# Changing a nanobody against UPF0235 protein A2Z48_08370

The target is the bacterial UPF0235 protein A2Z48_08370.

Target sequence: MLHVEMGTVTVRVVPRAGRTVVEAGPNGIQVRVRAAPEGGRATEEARRAIASTLGVAPSAVRLVRGATARIKVFAIDGLTADDLRVRLGGT

Starting nanobody, numbered sequentially along the chain: QVQLVESGGGLVQAGGSLRLSCAASGSTFSDKGMGWYRQAPGKQRELVAAITSQGTANYADSVKGRFTLSRDNAKNTVYLQMNSLKPEDTAVYYCNVGGYGGYWGQGTQVTVSS

This is the structural model for those sequences.
Amino acid sequence: MLHVEMGTVTVRVVPRAGRTVVEAGPNGIQVRVRAAPEGGRATEEARRAIASTLGVAPSAVRLVRGATARIKVFAIDGLTADDLRVRLGGT
Amino acid sequence: QVQLVESGGGLVQAGGSLRLSCAASGSTFSDKGMGWYRQAPGKQRELVAAITSQGTANYADSVKGRFTLSRDNAKNTVYLQMNSLKPEDTAVYYCNVGGYGGYWGQGTQVTVSS
Repeated sequence: MLHVEMGTVTVRVVPRAGRTVVEAGPNGIQVRVRAAPEGGRATEEARRAIASTLGVAPSAVRLVRGATARIKVFAIDGLTADDLRVRLGGT
Repeated sequence: QVQLVESGGGLVQAGGSLRLSCAASGSTFSDKGMGWYRQAPGKQRELVAAITSQGTANYADSVKGRFTLSRDNAKNTVYLQMNSLKPEDTAVYYCNVGGYGGYWGQGTQVTVSS
């Protein structure tokens, strides 16, 4: 691992959705999850959806902020900030 | 256990096209994001195109409009169509799953002559 800074992504989690999906939009990244918001289940489903979307192991994705908020920040091992911009549709 | 094999590189004149393939074996990647990186001599490896597990493709600014990434999940294969090639695109192209700590192919050389 040669990069100095770990990449992070800020997402909005939308619980109780009809499907699980990670979407890039003009206002940032939104993660729809089926789970209810209670008990950390929406957060865990969002974490796994982010990992799958980026093609990294679930253990590479860690919540670093927003445990009880809809706006959450996840750190992604093995992807730089530039990698995340490309993979998720940024400049 | 997991193997990624790139193919389709070669020598091409500026303005030409190449299609790279990345075939994965040893595990299914149908629900995983994948990326194409490139590394020119003396430079760091850079991500040029990536496709999410949901099929959304995104590109670095330097290749937008010229490169198209697609996947064929039945064949466990990702394709990078490279059009309007420039000498600056000369590099070894690598397929990747899992980022820098993940799985890499051996690379395929792309050389674009003026």

All structures and binding effects here are computed estimates, and none has been tested experimentally.

## Design 1: p.Gln54Glu

In the starting nanobody, our first reference, CDR2 residue Gln54 hydrogen-bonds to Thr53 on a target helix. Here is the call for p.Gln54Glu: predicted binding is sharply down.

The model cannot place this variant reliably, so the change is dropped. Glutamate has nearly the same shape as glutamine, which suggests that the added charge or the loss of the amide's hydrogen-bond donor is responsible.

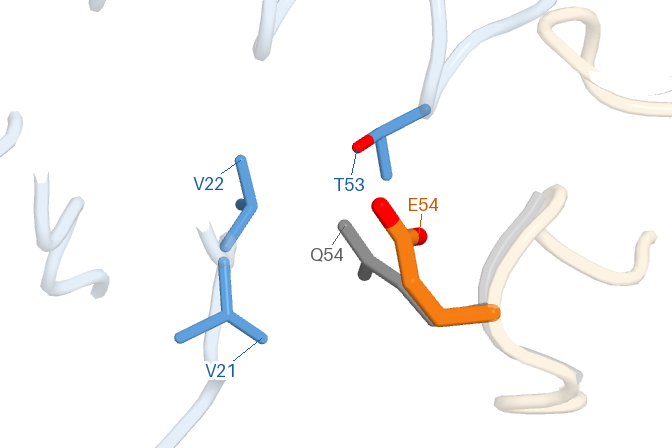
The p.Gln54Glu change overlaid on the reference pose near target Val21, Val22 and Thr53, with the old side chain gray, the new one orange and target residues blue. Here and below, any dashes link polar atoms that lie close in one sampled model; the text follows the consensus of the predictions, so the two can differ.

## Design 2: p.Gly99Arg

Gly99 in the binder's CDR3 only grazes target Val56, Gly78, Leu79 and Arg87. Put simply, p.Gly99Arg is predicted to make this binder stick much less tightly.

No trustworthy pose emerges, and the reference stands. A long, positive side chain may be awkward to fit here, particularly near the target's own Arg87.

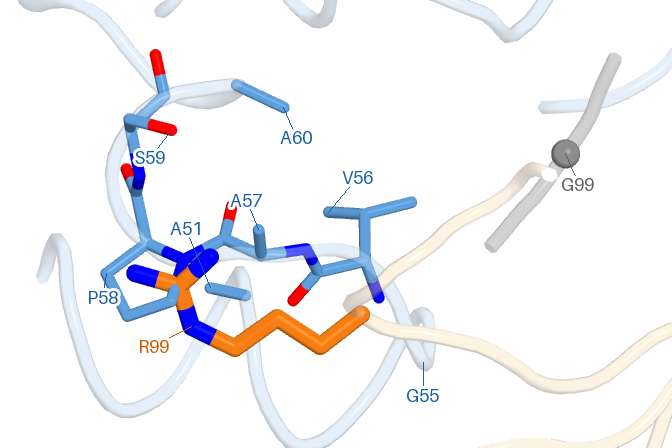
The p.Gly99Arg change overlaid on the reference pose, with target Ala51 and Gly55 through Ala60.

## Design 3: p.Val97Lys

Val97, also in CDR3, makes only faint contact with target Gly55. Following p.Val97Lys, the binder is expected to bind far more weakly.

Its placement becomes uncertain, so valine stays. That faint contact hardly explains the loss. Perhaps valine supports the base of the binder's loop in a way that flexible, charged lysine cannot.

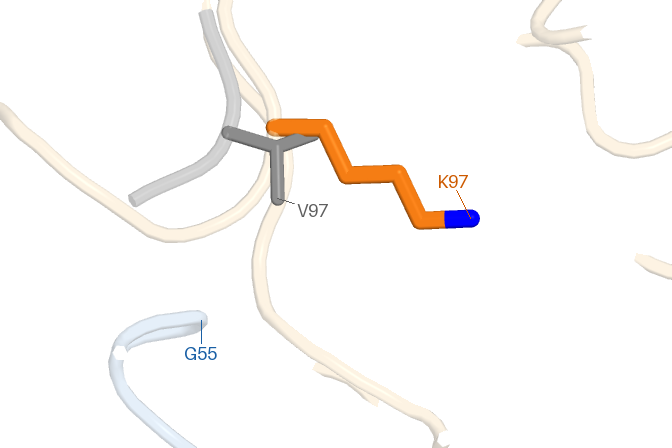
The p.Val97Lys change overlaid on the reference pose beside target Gly55.

## Design 4: p.Ser53Asp

The binder's Ser53, in CDR2, brushes the helical target residues Ser52 and Thr53. Predicted engagement of the target by the p.Ser53Asp variant intensifies, and this becomes the reference.

Asp53 hydrogen-bonds to target Ser52 and packs against it. Aspartate reaches a little farther than serine and is a good hydrogen-bond acceptor, which probably turns a glancing contact into a useful one.

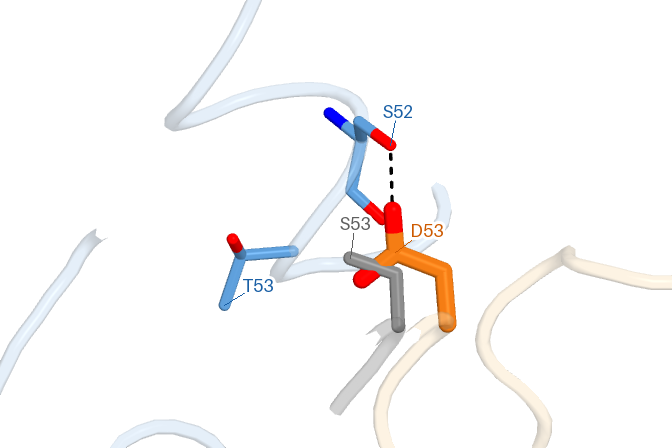
The p.Ser53Asp change with target Ser52 and Thr53.

## Design 5: p.Thr52Asp

Next door in CDR2, the binder's Thr52 rests against target Thr53. Carrying p.Thr52Asp, the binder is predicted to bind far worse than the reference.

There is no dependable pose, and the change is discarded. Threonine's compact, branched shape may matter here, and aspartate also puts a second negative charge right beside the binder's Asp53.

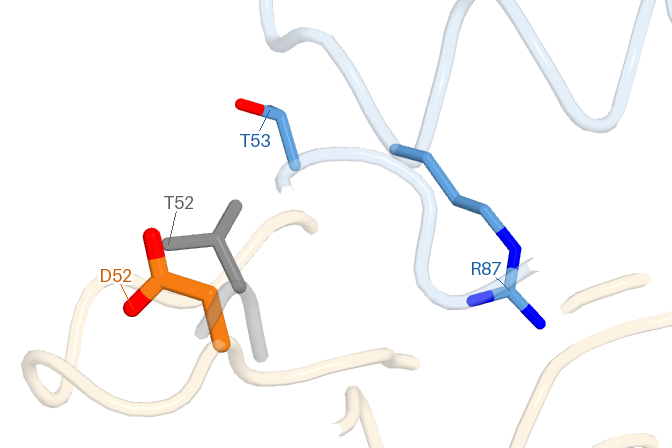
The p.Thr52Asp change overlaid on the reference pose, with target Thr53 and Arg87.

## Design 6: p.Gly99Ala

This change adds just a methyl group to CDR3 Gly99, which lightly touches target Val56, Gly78, Leu79 and Arg87. For p.Gly99Ala, the computed call is that binding is far down.

The complex is not modeled with confidence, so glycine stays. Bulk alone seems a poor explanation when both alanine and arginine fare badly. Each may cost backbone freedom without adding a compensating interaction.

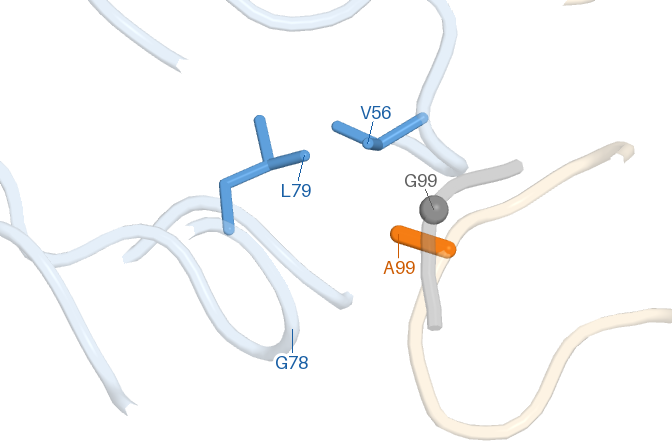
The p.Gly99Ala change with target Val56, Gly78 and Leu79.

## Design 7: p.Gly98Ala

The backbone of CDR3 Gly98 hydrogen-bonds to the backbone of Gly55 in a target loop. In short, p.Gly98Ala should, by prediction, make the binder stick much less tightly.

No convincing pose is found, and the reference is unchanged. Alanine has the same backbone bonding groups, so its methyl probably obstructs the close approach or disfavors the loop shape that the bond requires.

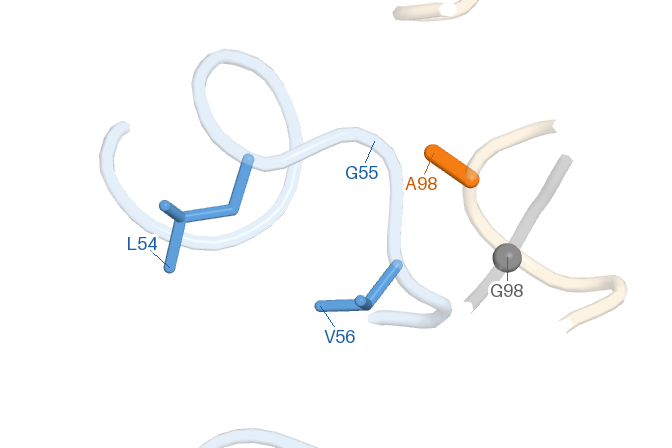
The p.Gly98Ala change overlaid on the reference pose, with target Leu54, Gly55 and Val56.

## Design 8: p.Asp53His

The reference's CDR2 Asp53 both packs against and hydrogen-bonds to target Ser52. Following p.Asp53His, modeled binding is weaker, so aspartate is kept.

His53 still lies against target Ser52, but the hydrogen bond is gone. Its ring apparently supplies contact without matching the short carboxylate's polar fit.

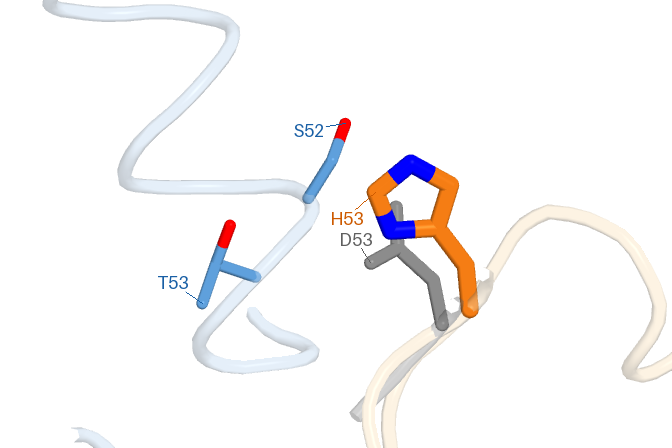
The p.Asp53His change with target Ser52 and Thr53.

## Design 9: p.Gly101Pro

Gly101 in CDR3 has no consistent contact with the target. Predicted engagement by the p.Gly101Pro variant wanes severely.

The model no longer settles on a pose, and the change is dropped. Direct contacts do not explain this. Proline restricts the backbone and removes its amide hydrogen, which could misposition the neighboring binder residues that do meet the target.

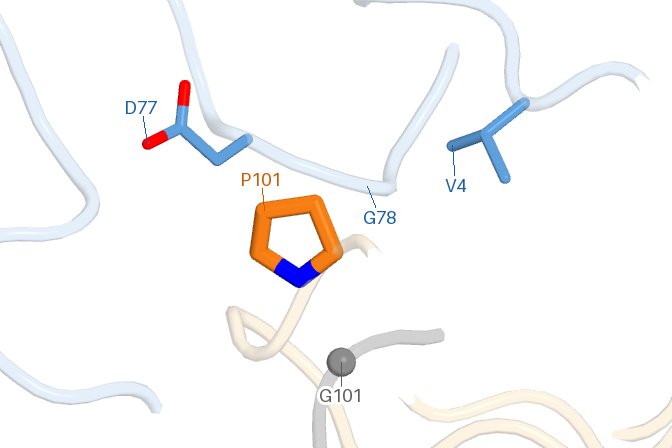
The p.Gly101Pro change with target Val4, Asp77 and Gly78.

## Design 10: p.Thr52Leu

Here a larger, nonpolar residue replaces CDR2 Thr52, which packs against target Thr53. With p.Thr52Leu, the binder is expected to bind much worse than the reference, so threonine stays.

Leu52 still packs against target Thr53, and the contacts leave the loss unexplained. Since aspartate also fares badly, threonine's particular shape or its hydroxyl may help organize CDR2.

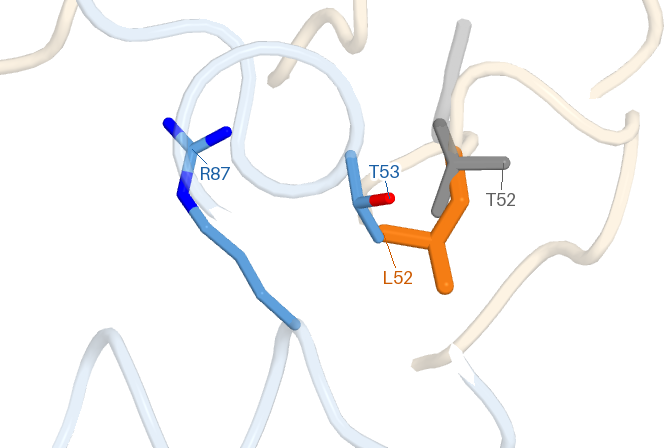
The p.Thr52Leu change with target Thr53 and Arg87.

## Design 11: p.Gly33Arg

Gly33 in the binder's CDR1 skims target Ser52, Gly55 and Arg87. The call for p.Gly33Arg is a steep drop in predicted binding.

The variant has no reliable pose and is set aside. A lightly touching glycine need not mark spare room: arginine may crowd the interface while bringing positive charge near target Arg87.

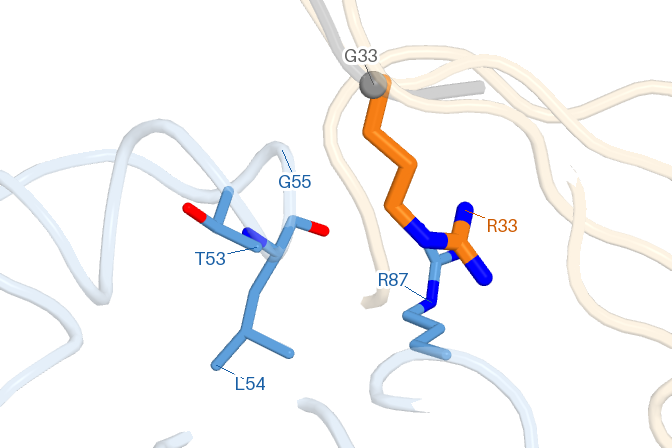
The p.Gly33Arg change overlaid on the reference pose, with target Thr53, Leu54, Gly55 and Arg87.

## Design 12: p.Gly35Glu

Gly35, also in CDR1, has only marginal contact with target Arg87. Put simply, p.Gly35Glu makes the modeled binder stick far less tightly.

Its position on the target is uncertain, and glycine is retained. Glutamate could in principle pair with that arginine. However, the binder's Tyr37, Leu47, Ala50 and Asn96 already surround it, so there may be no room for another side chain.

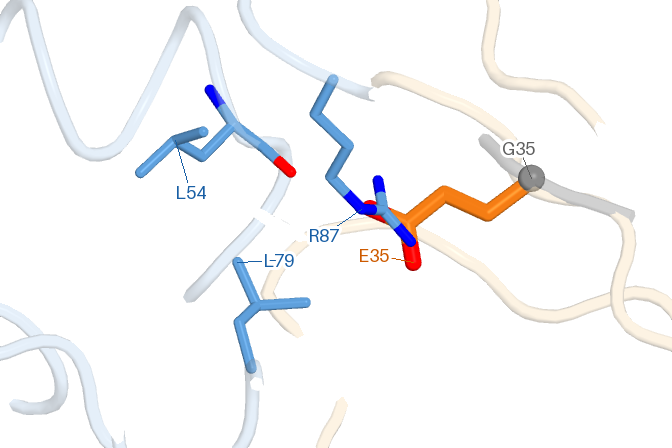
The p.Gly35Glu change overlaid on the reference pose, with target Leu54, Leu79 and Arg87.

## Design 13: p.Asp53Tyr

This change puts a large aromatic residue in place of CDR2 Asp53, the hydrogen-bonding and packing partner of target Ser52. After p.Asp53Tyr, the binder is predicted to bind more weakly, and the reference holds.

Tyr53 keeps both interactions, and the binder's Tyr100 even gains contact with target Leu2, so the contacts do not account for the decline. Taken with histidine, this suggests that aspartate's small size or charge matters beyond simply making a hydrogen bond.

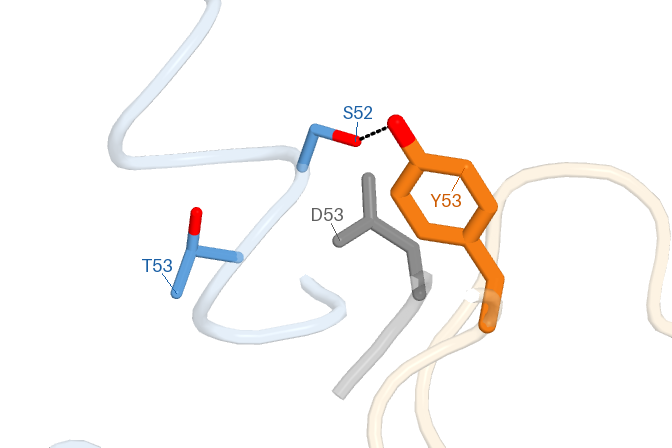
The p.Asp53Tyr change with target Ser52 and Thr53.

## Design 14: p.Tyr100Trp

CDR3 Tyr100 packs against target loop residues Glu5 and Gly78, and shares a backbone-to-backbone hydrogen bond with the latter. Computed engagement of the target by the p.Tyr100Trp variant falls off sharply.

No credible pose results, so the change is dropped. Tryptophan's wide, rigid double ring may fit poorly here, and it offers little to the nearby acidic target residues.

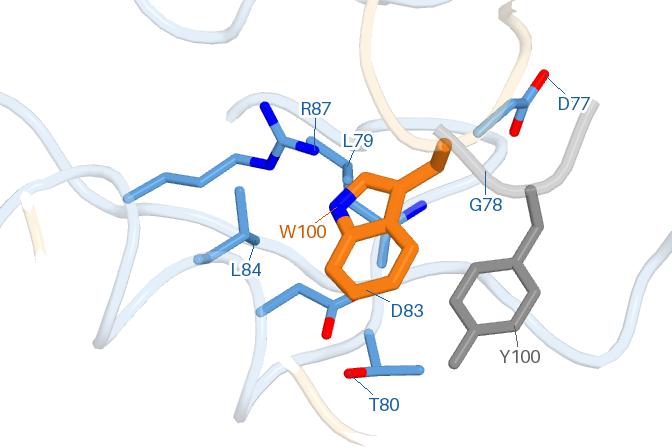
The p.Tyr100Trp change overlaid on the reference pose, with target Asp77 through Thr80, Asp83, Leu84 and Arg87.

## Design 15: p.Thr52Tyr

Tyrosine now replaces CDR2 Thr52, which sits against target Thr53. Carrying p.Thr52Tyr, the binder is predicted to fall far below the reference in binding.

The model cannot dock it confidently, and threonine remains. Acidic, aliphatic and aromatic replacements all lose heavily, which points to a need for threonine's compact shape. A hydroxyl on a much larger side chain is apparently no substitute.

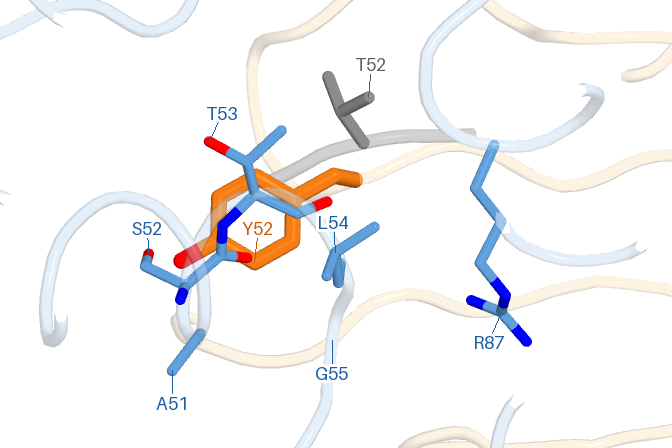
The p.Thr52Tyr change overlaid on the reference pose, with target Ala51 through Gly55 and Arg87.

## Design 16: p.Tyr100Arg

Tyr100 in CDR3 lies against target Glu5 and Gly78, with its backbone bonded to that of Gly78. Here is the call for p.Tyr100Arg: predicted binding is up. This is the new reference, carrying Asp53 and Arg100.

Arg100 preserves the backbone bond, packs against target Gly78 and Thr80, and forms a salt bridge with Asp83 on a target helix. Its flexible, positive side chain probably suits this acidic patch better than either aromatic ring. The gain comes despite the binder's Asn96 losing its hydrogen bond to target Arg87.

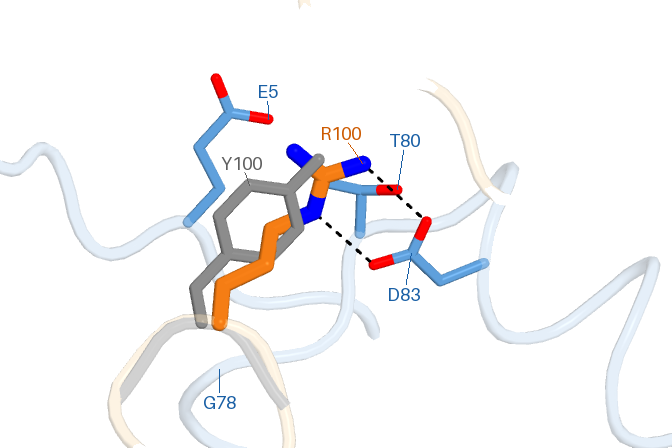
The p.Tyr100Arg change with target Glu5, Gly78, Thr80 and Asp83.

## Design 17: p.Gly99Asn

In this reference, CDR3 Gly99 makes only slight contact with target Gly55, Val56, Gly78 and Leu79. Put simply, p.Gly99Asn is predicted to make the binder stick more tightly, and it is kept.

Asn99 hydrogen-bonds to the backbone of Asp77 on a target strand and packs against target Gly78 and Leu79. The binder's Asn96 regains its bond to target Arg87, and the backbone of binder Gly98 now bonds to that arginine too. Some packing is lost: binder Thr52 against target Thr53, binder Asp53 against target Ser52, and binder Arg100 against target Gly78.

Asparagine can donate a hydrogen bond at short reach and tolerates backbone angles often occupied by glycine, which may explain its advantage over alanine and arginine. Those two were tried alongside Tyr100, though, so the benefit could depend on Arg100.

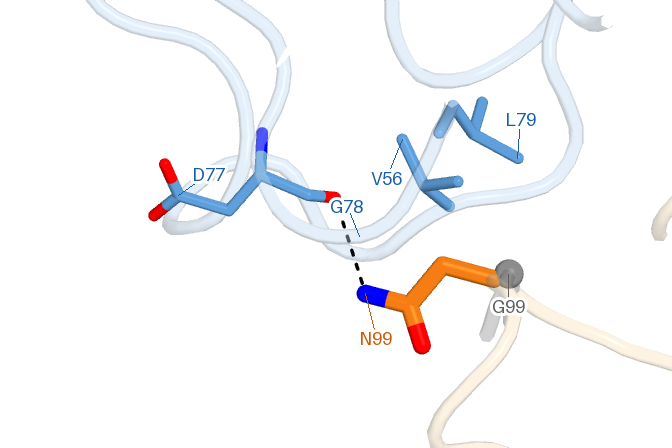
The p.Gly99Asn change with target Val56, Asp77, Gly78 and Leu79.

## What this target wants from a binder

The best design overall is p.Ser53Asp + p.Gly99Asn + p.Tyr100Arg. It has a confidently modeled interface and is predicted to bind far better than the starting nanobody.

Final sequence: QVQLVESGGGLVQAGGSLRLSCAASGSTFSDKGMGWYRQAPGKQRELVAAITDQGTANYADSVKGRFTLSRDNAKNTVYLQMNSLKPEDTAVYYCNVGNRGGYWGQGTQVTVSS

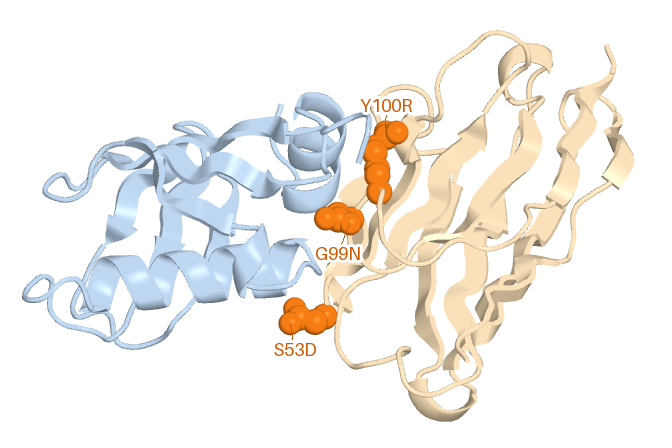
The whole final complex, with the target pale blue, the binder pale orange and the side chains that differ from the start as orange spheres.

The predictions favor a binder that surrounds target Arg87 with both polar and nonpolar partners. The binder's Tyr37 and Asn96 hydrogen-bond to it, as does the Gly98 backbone, while Asn58 bonds to its backbone and contacts target Gly89. Binder Leu47 and Ala50 pack against the arginine, with Leu47 also covering target Asp83 and Val86, and Tyr37 also bonding to Asp83. Apart from Gly98, these positions were never varied, so their importance is inferred from the structures.

Around that core, the models favor a short acidic side chain at binder position 53 for target Ser52, and a small amide at 99 for the target Asp77 backbone. At 100 they favor a long, positive side chain: in the final complex, Arg100 forms salt bridges with both target Glu5 and Asp83 while keeping its backbone bond to Gly78.

The predictions also favor retaining the binder's Thr52, Gln54, Val97 and glycines 33, 35, 98 and 101, although most were tested with only one replacement. They argue against rings at 53, alanine or arginine at 99, tryptophan at 100, proline at 101, and adding charge where it may have no room or partner.